# A nanobody against a nucleotidyltransferase domain-containing protein

The target is a nucleotidyltransferase domain-containing protein from Eubacteriales.

Target sequence: MEKIIEYIKQKYNPLSIILYGSYANGTNNLNSDFDALVISYDHEQFHDTSFVNDIQLDVFVYPASYFDGEFDCNNFIQIFDGKIIVDNEERGKTLQMKVLSYLQNRPQKQKQKWMQMSIGASRCLHE

Starting nanobody, numbered sequentially rather than by an antibody scheme: QVQLVESGGGLVQTGDSLRLSCAASGRTFGVRVMGWFRQAPGKERELVAAILWSNDDPYYADFAKGRFTISRDNAKNMLYLRMSSLKPEDTAVYYCAAITPSSGGGPLNVIFYWGQGTQVTVSS

Computed backbone of the complex, before any changes:
């Protein structure tokens, strides 16, 4: 894991690194992908599926500016229980909490939906 | 499957401190996140603080930073929120929450378990 984190730090200039999936909860095995969300100071959006240290990456990279505007929170639900490795300016924590706030409304909105309420699409920028 | 019971709310004055407690019972082994939410009259429920199973540091909403402290006692299955320097705008029902992945579901399917809430009222 240390070699993969070093690779990410060198390549993507991360503001935040959030692990999720088996590596985040300690259930990983020899065939597990390395799942992470990387918030970069300056790297454009990219999906890194390289092999590093004999491990398959499944790393999503986003520029910090992506999260300054409106975005679809559904694309980030996987980080709700993620492990934050690096977190400058609390950008990772902020995104994770937006996801939690989104999720706590989603089950209630689904119940209201069957009661025939008109509900807008899922959004991380409710305010 | 998870039962949450809040306690410790009440009527206090501006500047006072208060500690909320949340007792968790039932099938707690699958809980990934625990937190405190609050809902003031006429407002949407909002996140106050959370403890993520995989993180070293808890998260706080901006209004809580420096004033509130979330903590957990795993041996007692307790979650706490120590609130200090209370203001009238902190008046709300405070809810304890436990968040788990759904049985057999992926990360897109989570279940929120909620307590009944405990009222905190801060007078001028």
């Amino acid at each position: 894991m240390e070699k993969i984190i070093e690779y990410i730090k060198q390549k993507y200039n991360p503001l935040s690194i959030i692990l999720y999936g088996s590596y985040a909860n300690g259930t990983n095995n020899l065939n597990s992908d390395f799942d992470a969300l990387v918030i970069s100071y300056d790297h454009e959006q990219f999906h890194d599926t390289s092999f590093v240290n004999d491990i398959q990456l499944d790393v999503f990279v986003y520029p910090a500016s992506y999260f300054d505007g409106e975005f679809d929170c559904n694309n980030f639900i996987q980080i709700f229980d993620g492990k934050i490795i690096v977190d400058n300016e609390e950008r990772g924590k902020t995104l994770q909490m937006k996801v939690l706030s989104y999720l706590q409304n989603r089950p209630q909105k689904q119940k209201q939906k069957w009661m025939q309420m008109s509900i807008g699409a899922s959004r991380c920028l409710h305010e | 499957q998870v039962q949450l019971v809040e306690s410790g709310g009440g009527l206090v004055q501006t500047g006072d401190s208060l500690r909320l407690s949340c007792a968790a019972s039932g099938r707690t082994f699958g809980v990934r996140v625990m937190g405190w939410f609050r809902q003031a009259p006429g407002k949407e429920r909002e996140l106050v603080a959370a403890i993520l199973w995989s993180n070293d540091d808890p998260y706080y909403a901006d209004f809580a930073k420096g004033r509130f402290t979330i903590s957990r006692d795993n041996a007692k299955n307790m979650l706490y929120l120590r609130m200090s320097s209370l203001k009238p705008e902190d008046t709300a029902v405070y809810y304890c929450a436990a968040i788990t992945p759904s049985s057999g579901g992926g990360p897109l399917n989570v279940i929120f378990y909620w307590g009944q809430g405990t009222q905190v009222t801060v007078s001028s």

All structures and effects on binding described here are computational predictions, not measurements.

## Contacts from the three CDR loops

In the first step, V33I+L108I is predicted to underperform the parent, the best design so far, which here is the starting nanobody. In CDR1, Val33 rests against target Phe80, Asp81 and Leu100, and the larger isoleucine loses the Asp81 contact. In CDR3, Ile108 keeps leucine's contact with target Ile77 and adds Gln78. Both mutations conserve hydrophobicity, so shape is the likelier problem, though neither is tested alone.

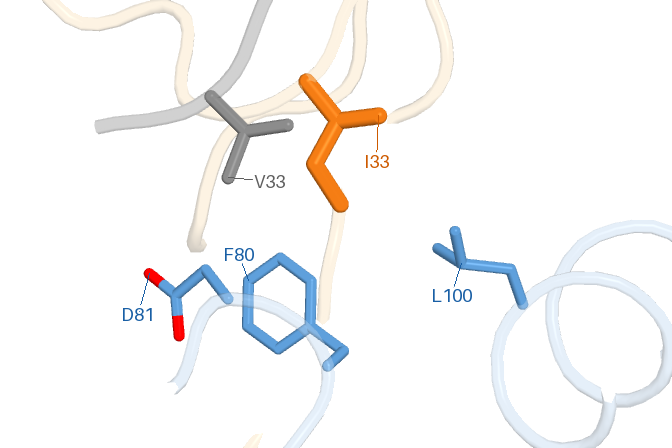
V33I beside target Phe80, Asp81 and Leu100, with the old side chain gray, the new one orange and target residues blue. These views use one predicted model apiece and draw its polar contacts as dashes; the text counts only contacts that most of the models share.

With A50I+S54E, both in CDR2, affinity for the target is expected to decrease. Ile50 settles against target Leu100, which alanine only grazes. Ser54, however, hydrogen-bonds to the backbone of target Asp81 and Gly82, whereas Glu54 merely brushes target Ala24 and Asn25. Binder Val33 also loses target Leu100, so the bulk at position 50 may only trade one contact for another. The parent stays.

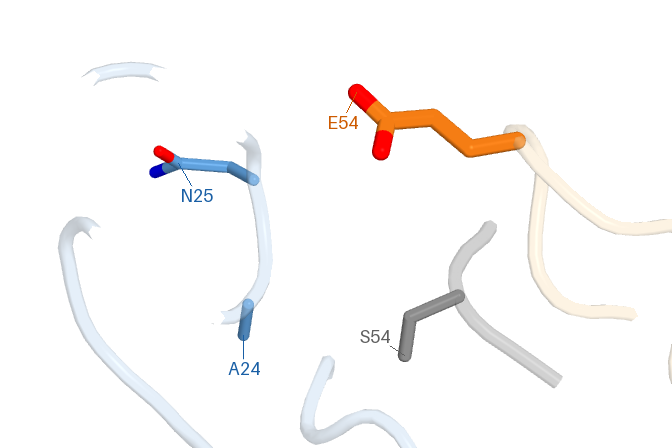
S54E near target Ala24 and Asn25, with the old binder laid onto the new pose.

The modelled interaction of the L52M+S103R variant gains strength over the parent, and both mutations are carried forward. The contacts do not explain the gain. Leu52 in CDR2 lightly touches target Phe80 and Gln96, and Met52 only skims Phe80. At position 103 in CDR3, neither serine nor arginine makes lasting contact with the target.

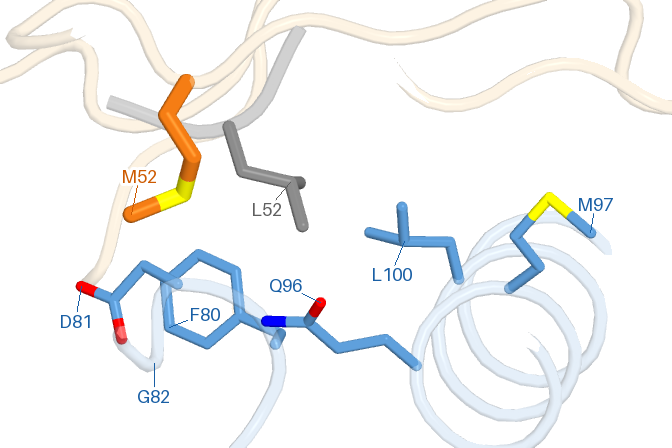
L52M among target Phe80, Asp81, Gln96, Met97 and Leu100.

## Around target Phe80

With I99M+P101N, the binder is predicted to rank far below the parent. Ile99 and Pro101 of CDR3 both lie against target Phe80, but the variant cannot be placed reliably on the target, so its contacts are unknown. A polar amide may suit the aromatic ring poorly, and giving up proline and a branched side chain together may loosen the loop.

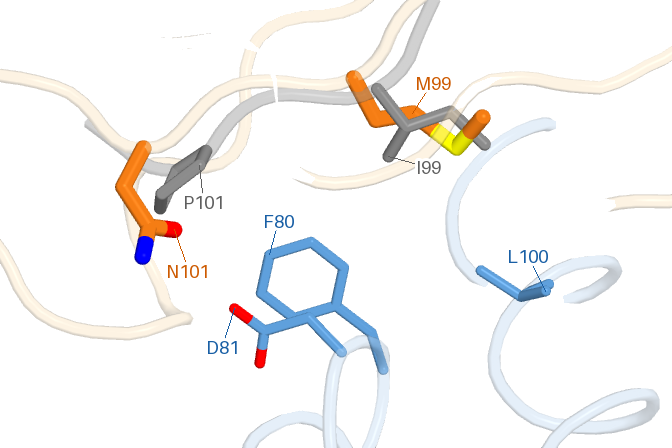
I99M+P101N with target Phe80, Asp81 and Leu100.

With A50R+V110F, the binder is expected to grip the target far worse. In the parent, Ala50 sits at the fringe of target Leu100, and Val110 of CDR3 nestles against target Phe80 and Leu103. Again no dependable binding arrangement emerges. A long, charged side chain beside a leucine, or a phenyl ring in the space of a valine, could disrupt this nonpolar patch.

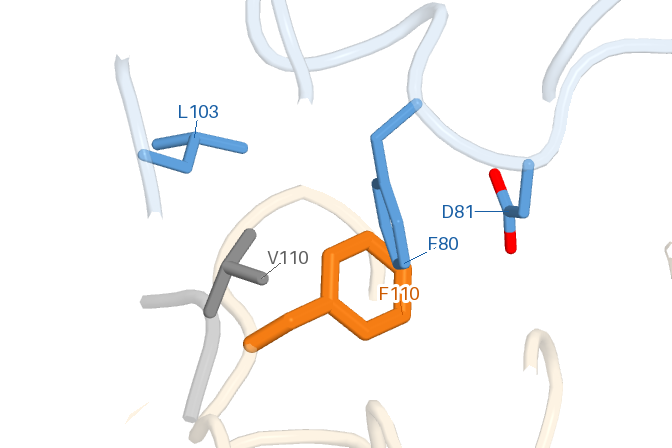
V110F near target Phe80, Asp81 and Leu103, with the variant laid onto the earlier design's pose.

The pair M52D+L108I is computed to underperform the parent by a wide margin, and its placement is also uncertain. Binder Met52 borders target Phe80, while binder Leu108 now spans target Ile77, Gln78 and Phe80. Stripping water from an aspartate beside that ring would plausibly be costly. Yet L108I also features in the first step's loss, so the charge cannot take all the blame with certainty.

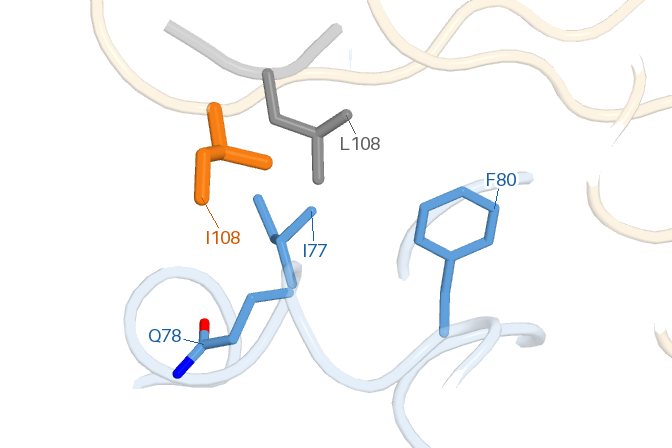
L108I with target Ile77, Gln78 and Phe80.

With I99T+F112Y, predicted affinity falls sharply. In CDR3, Tyr112 keeps phenylalanine's packing against target Leu103 and Gln104 and adds a hydrogen bond to the backbone of target Leu100. Binder Thr99, smaller and more polar than isoleucine, all but lets go of target Phe80. One reading is that a new hydrogen bond cannot repay the loss of nonpolar cover on this ring.

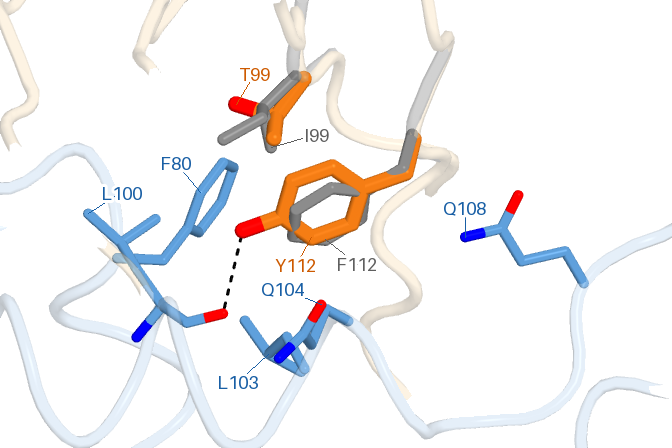
I99T+F112Y with target Phe80, Leu100, Leu103 and Gln104, the old binder laid onto the new pose.

## The CDR2 flank and the CDR3 loop

The interaction made by the P58T variant is predicted to lose strength against the parent. Proline and threonine at this CDR2 position both make only glancing contact with target Lys93, so direct contacts explain little. Framework Leu47 does lose its packing against target Leu100, which suggests that the rigid proline helps position the surrounding surface.

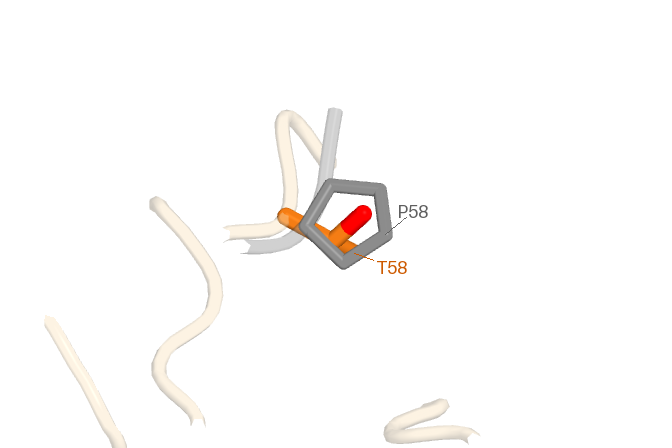
P58T, with no target residue close enough to be drawn.

With P101V+L108V, the binder is expected to rank well below the parent. Val101 preserves proline's contact with target Phe80. Val108, one carbon shorter than leucine, no longer holds target Ile77, Gln78 or Phe80. The contacts point to lost reach at binder position 108, although the paired mutations leave this an inference.

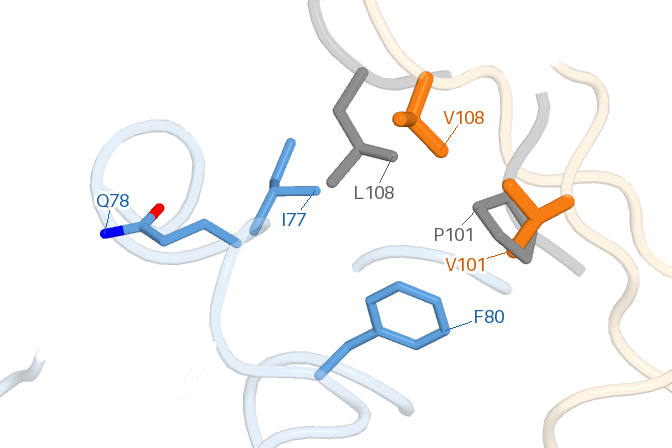
P101V+L108V beside target Ile77, Gln78 and Phe80.

With Y59N, the binder is predicted to grip the target better, and this variant becomes the parent. Tyr59 in CDR2 lies across target Ile84, Lys93, Gln96 and Met97 and hydrogen-bonds to Gln96. Asparagine keeps the packing against Lys93 and Met97 and bonds instead to the backbone of Lys93. A compact amide that engages the main chain seems to suit this target helix better than a broad ring, despite covering less of it.

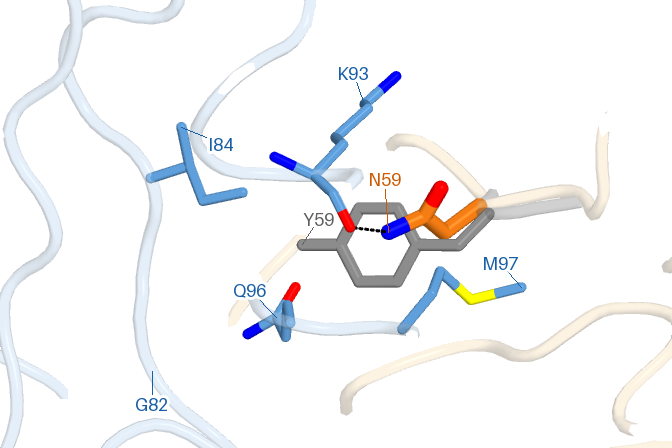
Y59N among target Ile84, Lys93, Gln96 and Met97.

## Along the target from Ile77 to Ile84

The pair N55H+L108F roughly matches the parent in predicted binding and is not kept. In CDR2, histidine retains Asn55's contact with target Lys83 but gives up its hydrogen bonds to the backbone of target Gly82 and Ile84. Binder Phe108 holds target Ile77 and Gln78 but leaves Phe80. Elsewhere in the binder, Ser54 loses its bonds to the target backbone and Val33 loses target Leu100, while Asn59 gains a hydrogen bond to target Gln96. The contacts do not show why these losses cost so little.

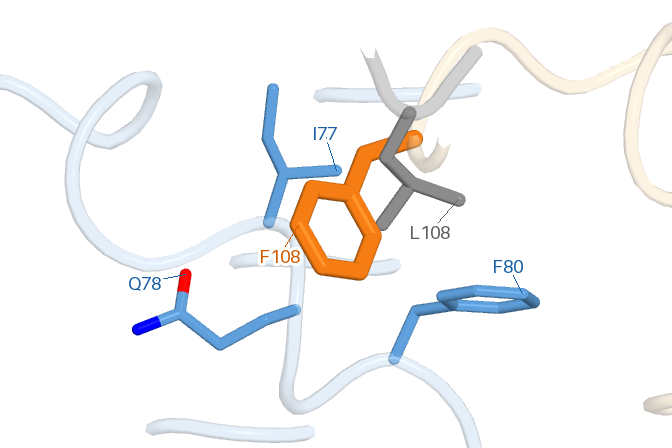
L108F beside target Ile77, Gln78 and Phe80.

With I99L, affinity is expected to stay put, and the parent is retained. Leucine meets target Phe80 as isoleucine does. Binder position 99 thus tolerates a shift in branching, probably because size and hydrophobicity are preserved.

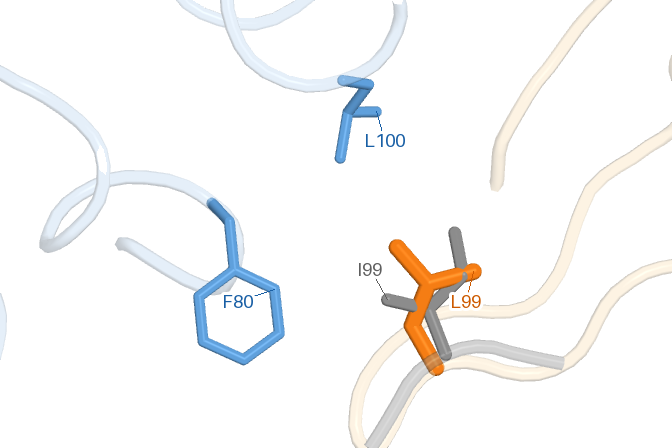
I99L with target Phe80 and Leu100.

The modelled interaction of the N55D+N59Y variant is much weaker than the parent's. Binder Tyr59 recovers its earlier contacts, reversing a mutation that is favorable on its own. Binder Asp55 loses asparagine's hold on target Gly82, Lys83 and Ile84, perhaps because a carboxylate cannot donate hydrogen bonds to backbone carbonyls. The binder's Ser54 bonds and Val33's contact with target Leu100 also vanish, but they do so in N55H+L108F too, without an overall penalty.

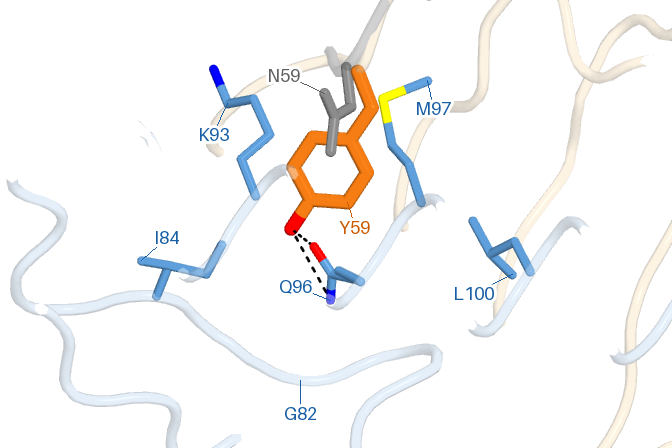
N59Y with target Ile84, Lys93, Gln96 and Met97, the old binder laid onto the new pose.

## CDR1 and the salt bridges

With V33G+D57L, the binder is predicted to rank alongside the parent, which stays. Gly33 gives up valine's contacts with target Phe80, Asp81 and Leu100, and Leu57 in CDR2 replaces a salt bridge to target Lys93 with a faint touch. Binder Arg32 stops packing against target Phe80 and Asp81. Nonpolar neighbors may compensate, since binder Met52 shifts from target Gln96 onto Phe80 and binder Ile99 reaches target Leu100.

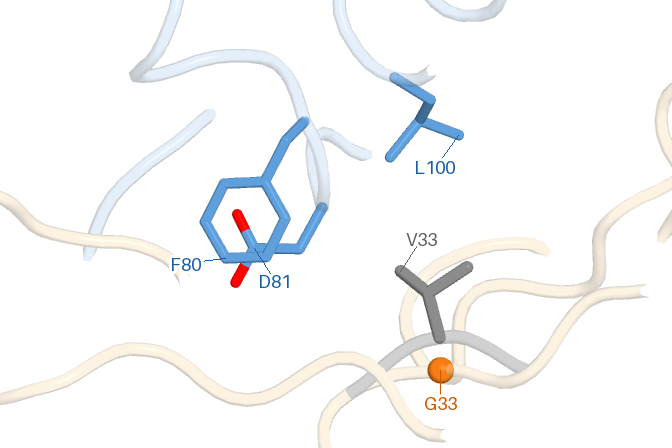
V33G beside target Phe80, Asp81 and Leu100.

With R32K+D57G, the computed grip on the target weakens. Arg32 in CDR1 lies against target Phe80 and forms a salt bridge with Asp81, whereas lysine only packs against Asp81. Binder Gly57 forfeits the bridge to target Lys93. Binder Leu108 also trades target Phe80 for a backbone hydrogen bond to target Arg106. The previous step suggests that the Lys93 bridge can be spared, so the cost may lie in losing both charge pairs or in glycine's flexibility.

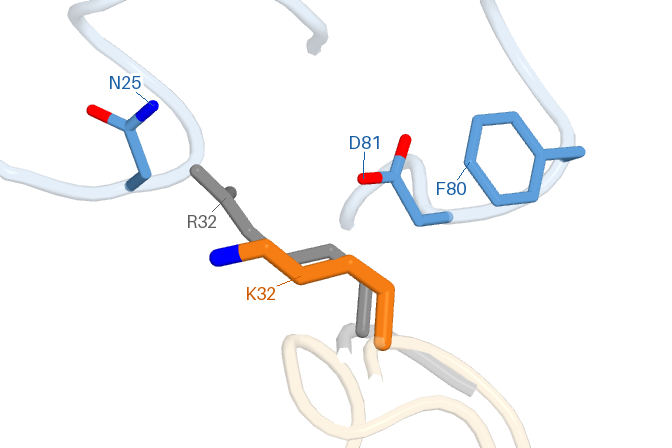
R32K with target Asn25, Phe80 and Asp81.

## The helical face from Lys93 to Gln104 of the target

The pair P101V+V110I is predicted to outperform the parent and is carried forward. The partners are unchanged: binder Val101 meets target Phe80, and binder Ile110 meets target Phe80 and Leu103. Binder Asn59 gains a hydrogen bond to target Gln96, while binder Ser54 releases target Asp81, Gly82 and Lys83. The new aliphatic pair may fill the space around Phe80 more snugly, though neither mutation is isolated. The result also strengthens the suspicion that L108V drives the earlier loss with P101V+L108V.

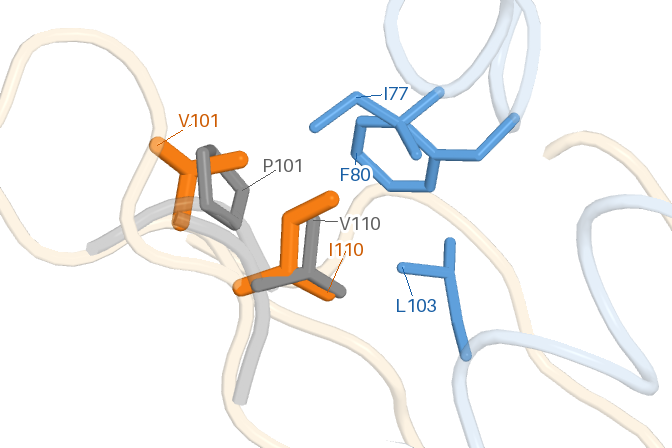
P101V+V110I with target Ile77, Phe80 and Leu103.

With R32K+F112I, predicted affinity holds about level, and the parent is kept. Binder Lys32 rests against target Phe80 and Asp81 without arginine's salt bridge, and binder Ile112 keeps target Leu103 but loses Gln104. New packing, of binder Leu47 against target Ser101 and binder Ile99 against target Leu103, may offset these losses.

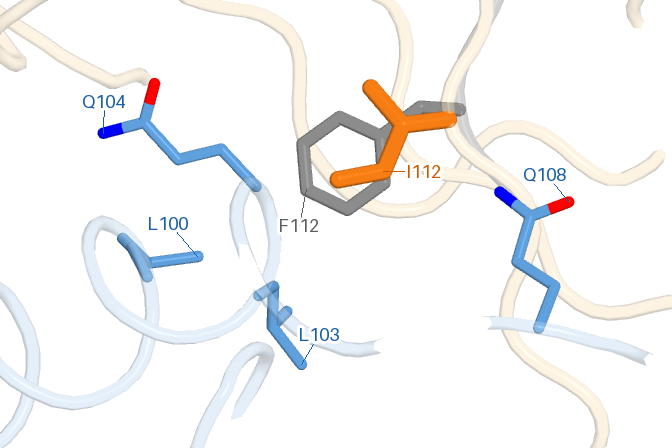
F112I near target Leu100, Leu103, Gln104 and Gln108.

The interaction of the P58E+N59Q variant is expected to lose strength against the parent. The backbone of binder Pro58 now hydrogen-bonds to target Lys93, whereas Glu58 finds no stable partner. The longer Gln59 keeps asparagine's packing and its bond to target Gln96, but not the bond to the Lys93 backbone. Although binder Asn55 regains target Lys83, binder Asp57 loses its salt bridge and binder Asp62 comes close to the like-charged target Glu90. Disturbed polar pairing around Lys93 is a plausible cause.

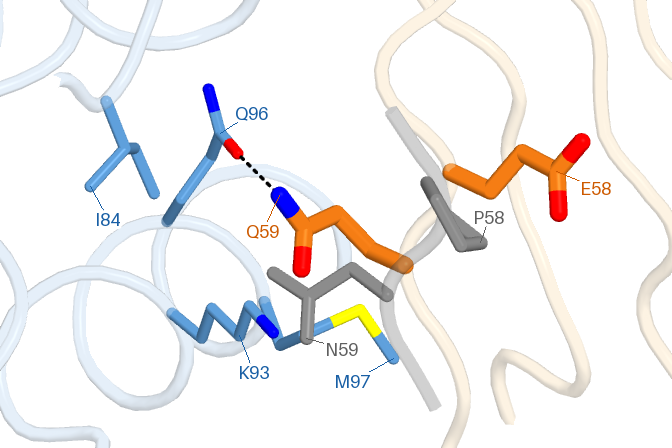
P58E+N59Q with target Ile84, Lys93, Gln96 and Met97.

## The interface as a whole

The best design carries L52M+Y59N+P101V+S103R+V110I. It is predicted to bind far better than the starting nanobody, and its interface is modelled with confidence.

Final sequence: QVQLVESGGGLVQTGDSLRLSCAASGRTFGVRVMGWFRQAPGKERELVAAIMWSNDDPNYADFAKGRFTISRDNAKNMLYLRMSSLKPEDTAVYYCAAITVSRGGGPLNIIFYWGQGTQVTVSS

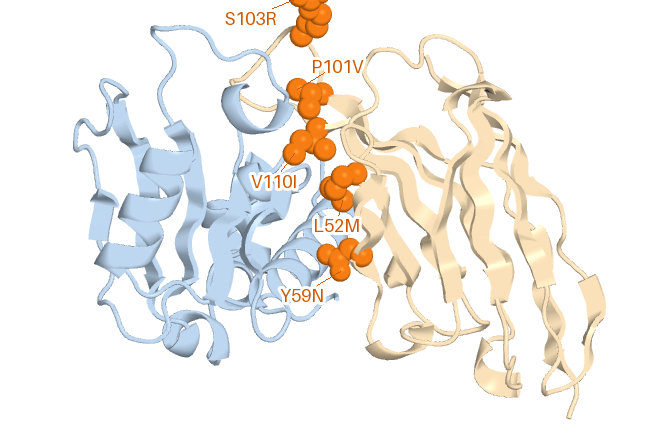
The final complex, with the target pale blue, the binder pale orange and side chains that differ from the start as orange spheres.

The predictions favor a binder that surrounds target Phe80 with medium-sized aliphatic side chains: isoleucine or leucine at 99, and valine at 101 together with isoleucine at 110. Binder Met52, introduced alongside Arg103, ends up against target Asp81 and Gln96. Phe112 and the framework residues Phe37, Arg45, Leu47 and Trp114 cover the target helix from Met97 to Gln104.

Around target Lys93, they favor asparagine at binder position 59 and proline at 58, each supported by a single mutation. Salt bridges join binder Arg32, Asp57 and Lys65 to target Asp81, Lys93 and Glu90, respectively. Either of the first two can apparently be spared in a suitable context, but the variant lacking both fares worse.

The predictions disfavor polar side chains at binder positions 99 and 101, acidic ones at 52, 54, 55 and 58, bulk at 50, an aromatic ring at 110, and valine or isoleucine in place of Leu108. These cautions all come from paired mutations, so they mark combinations to avoid more firmly than individual residues.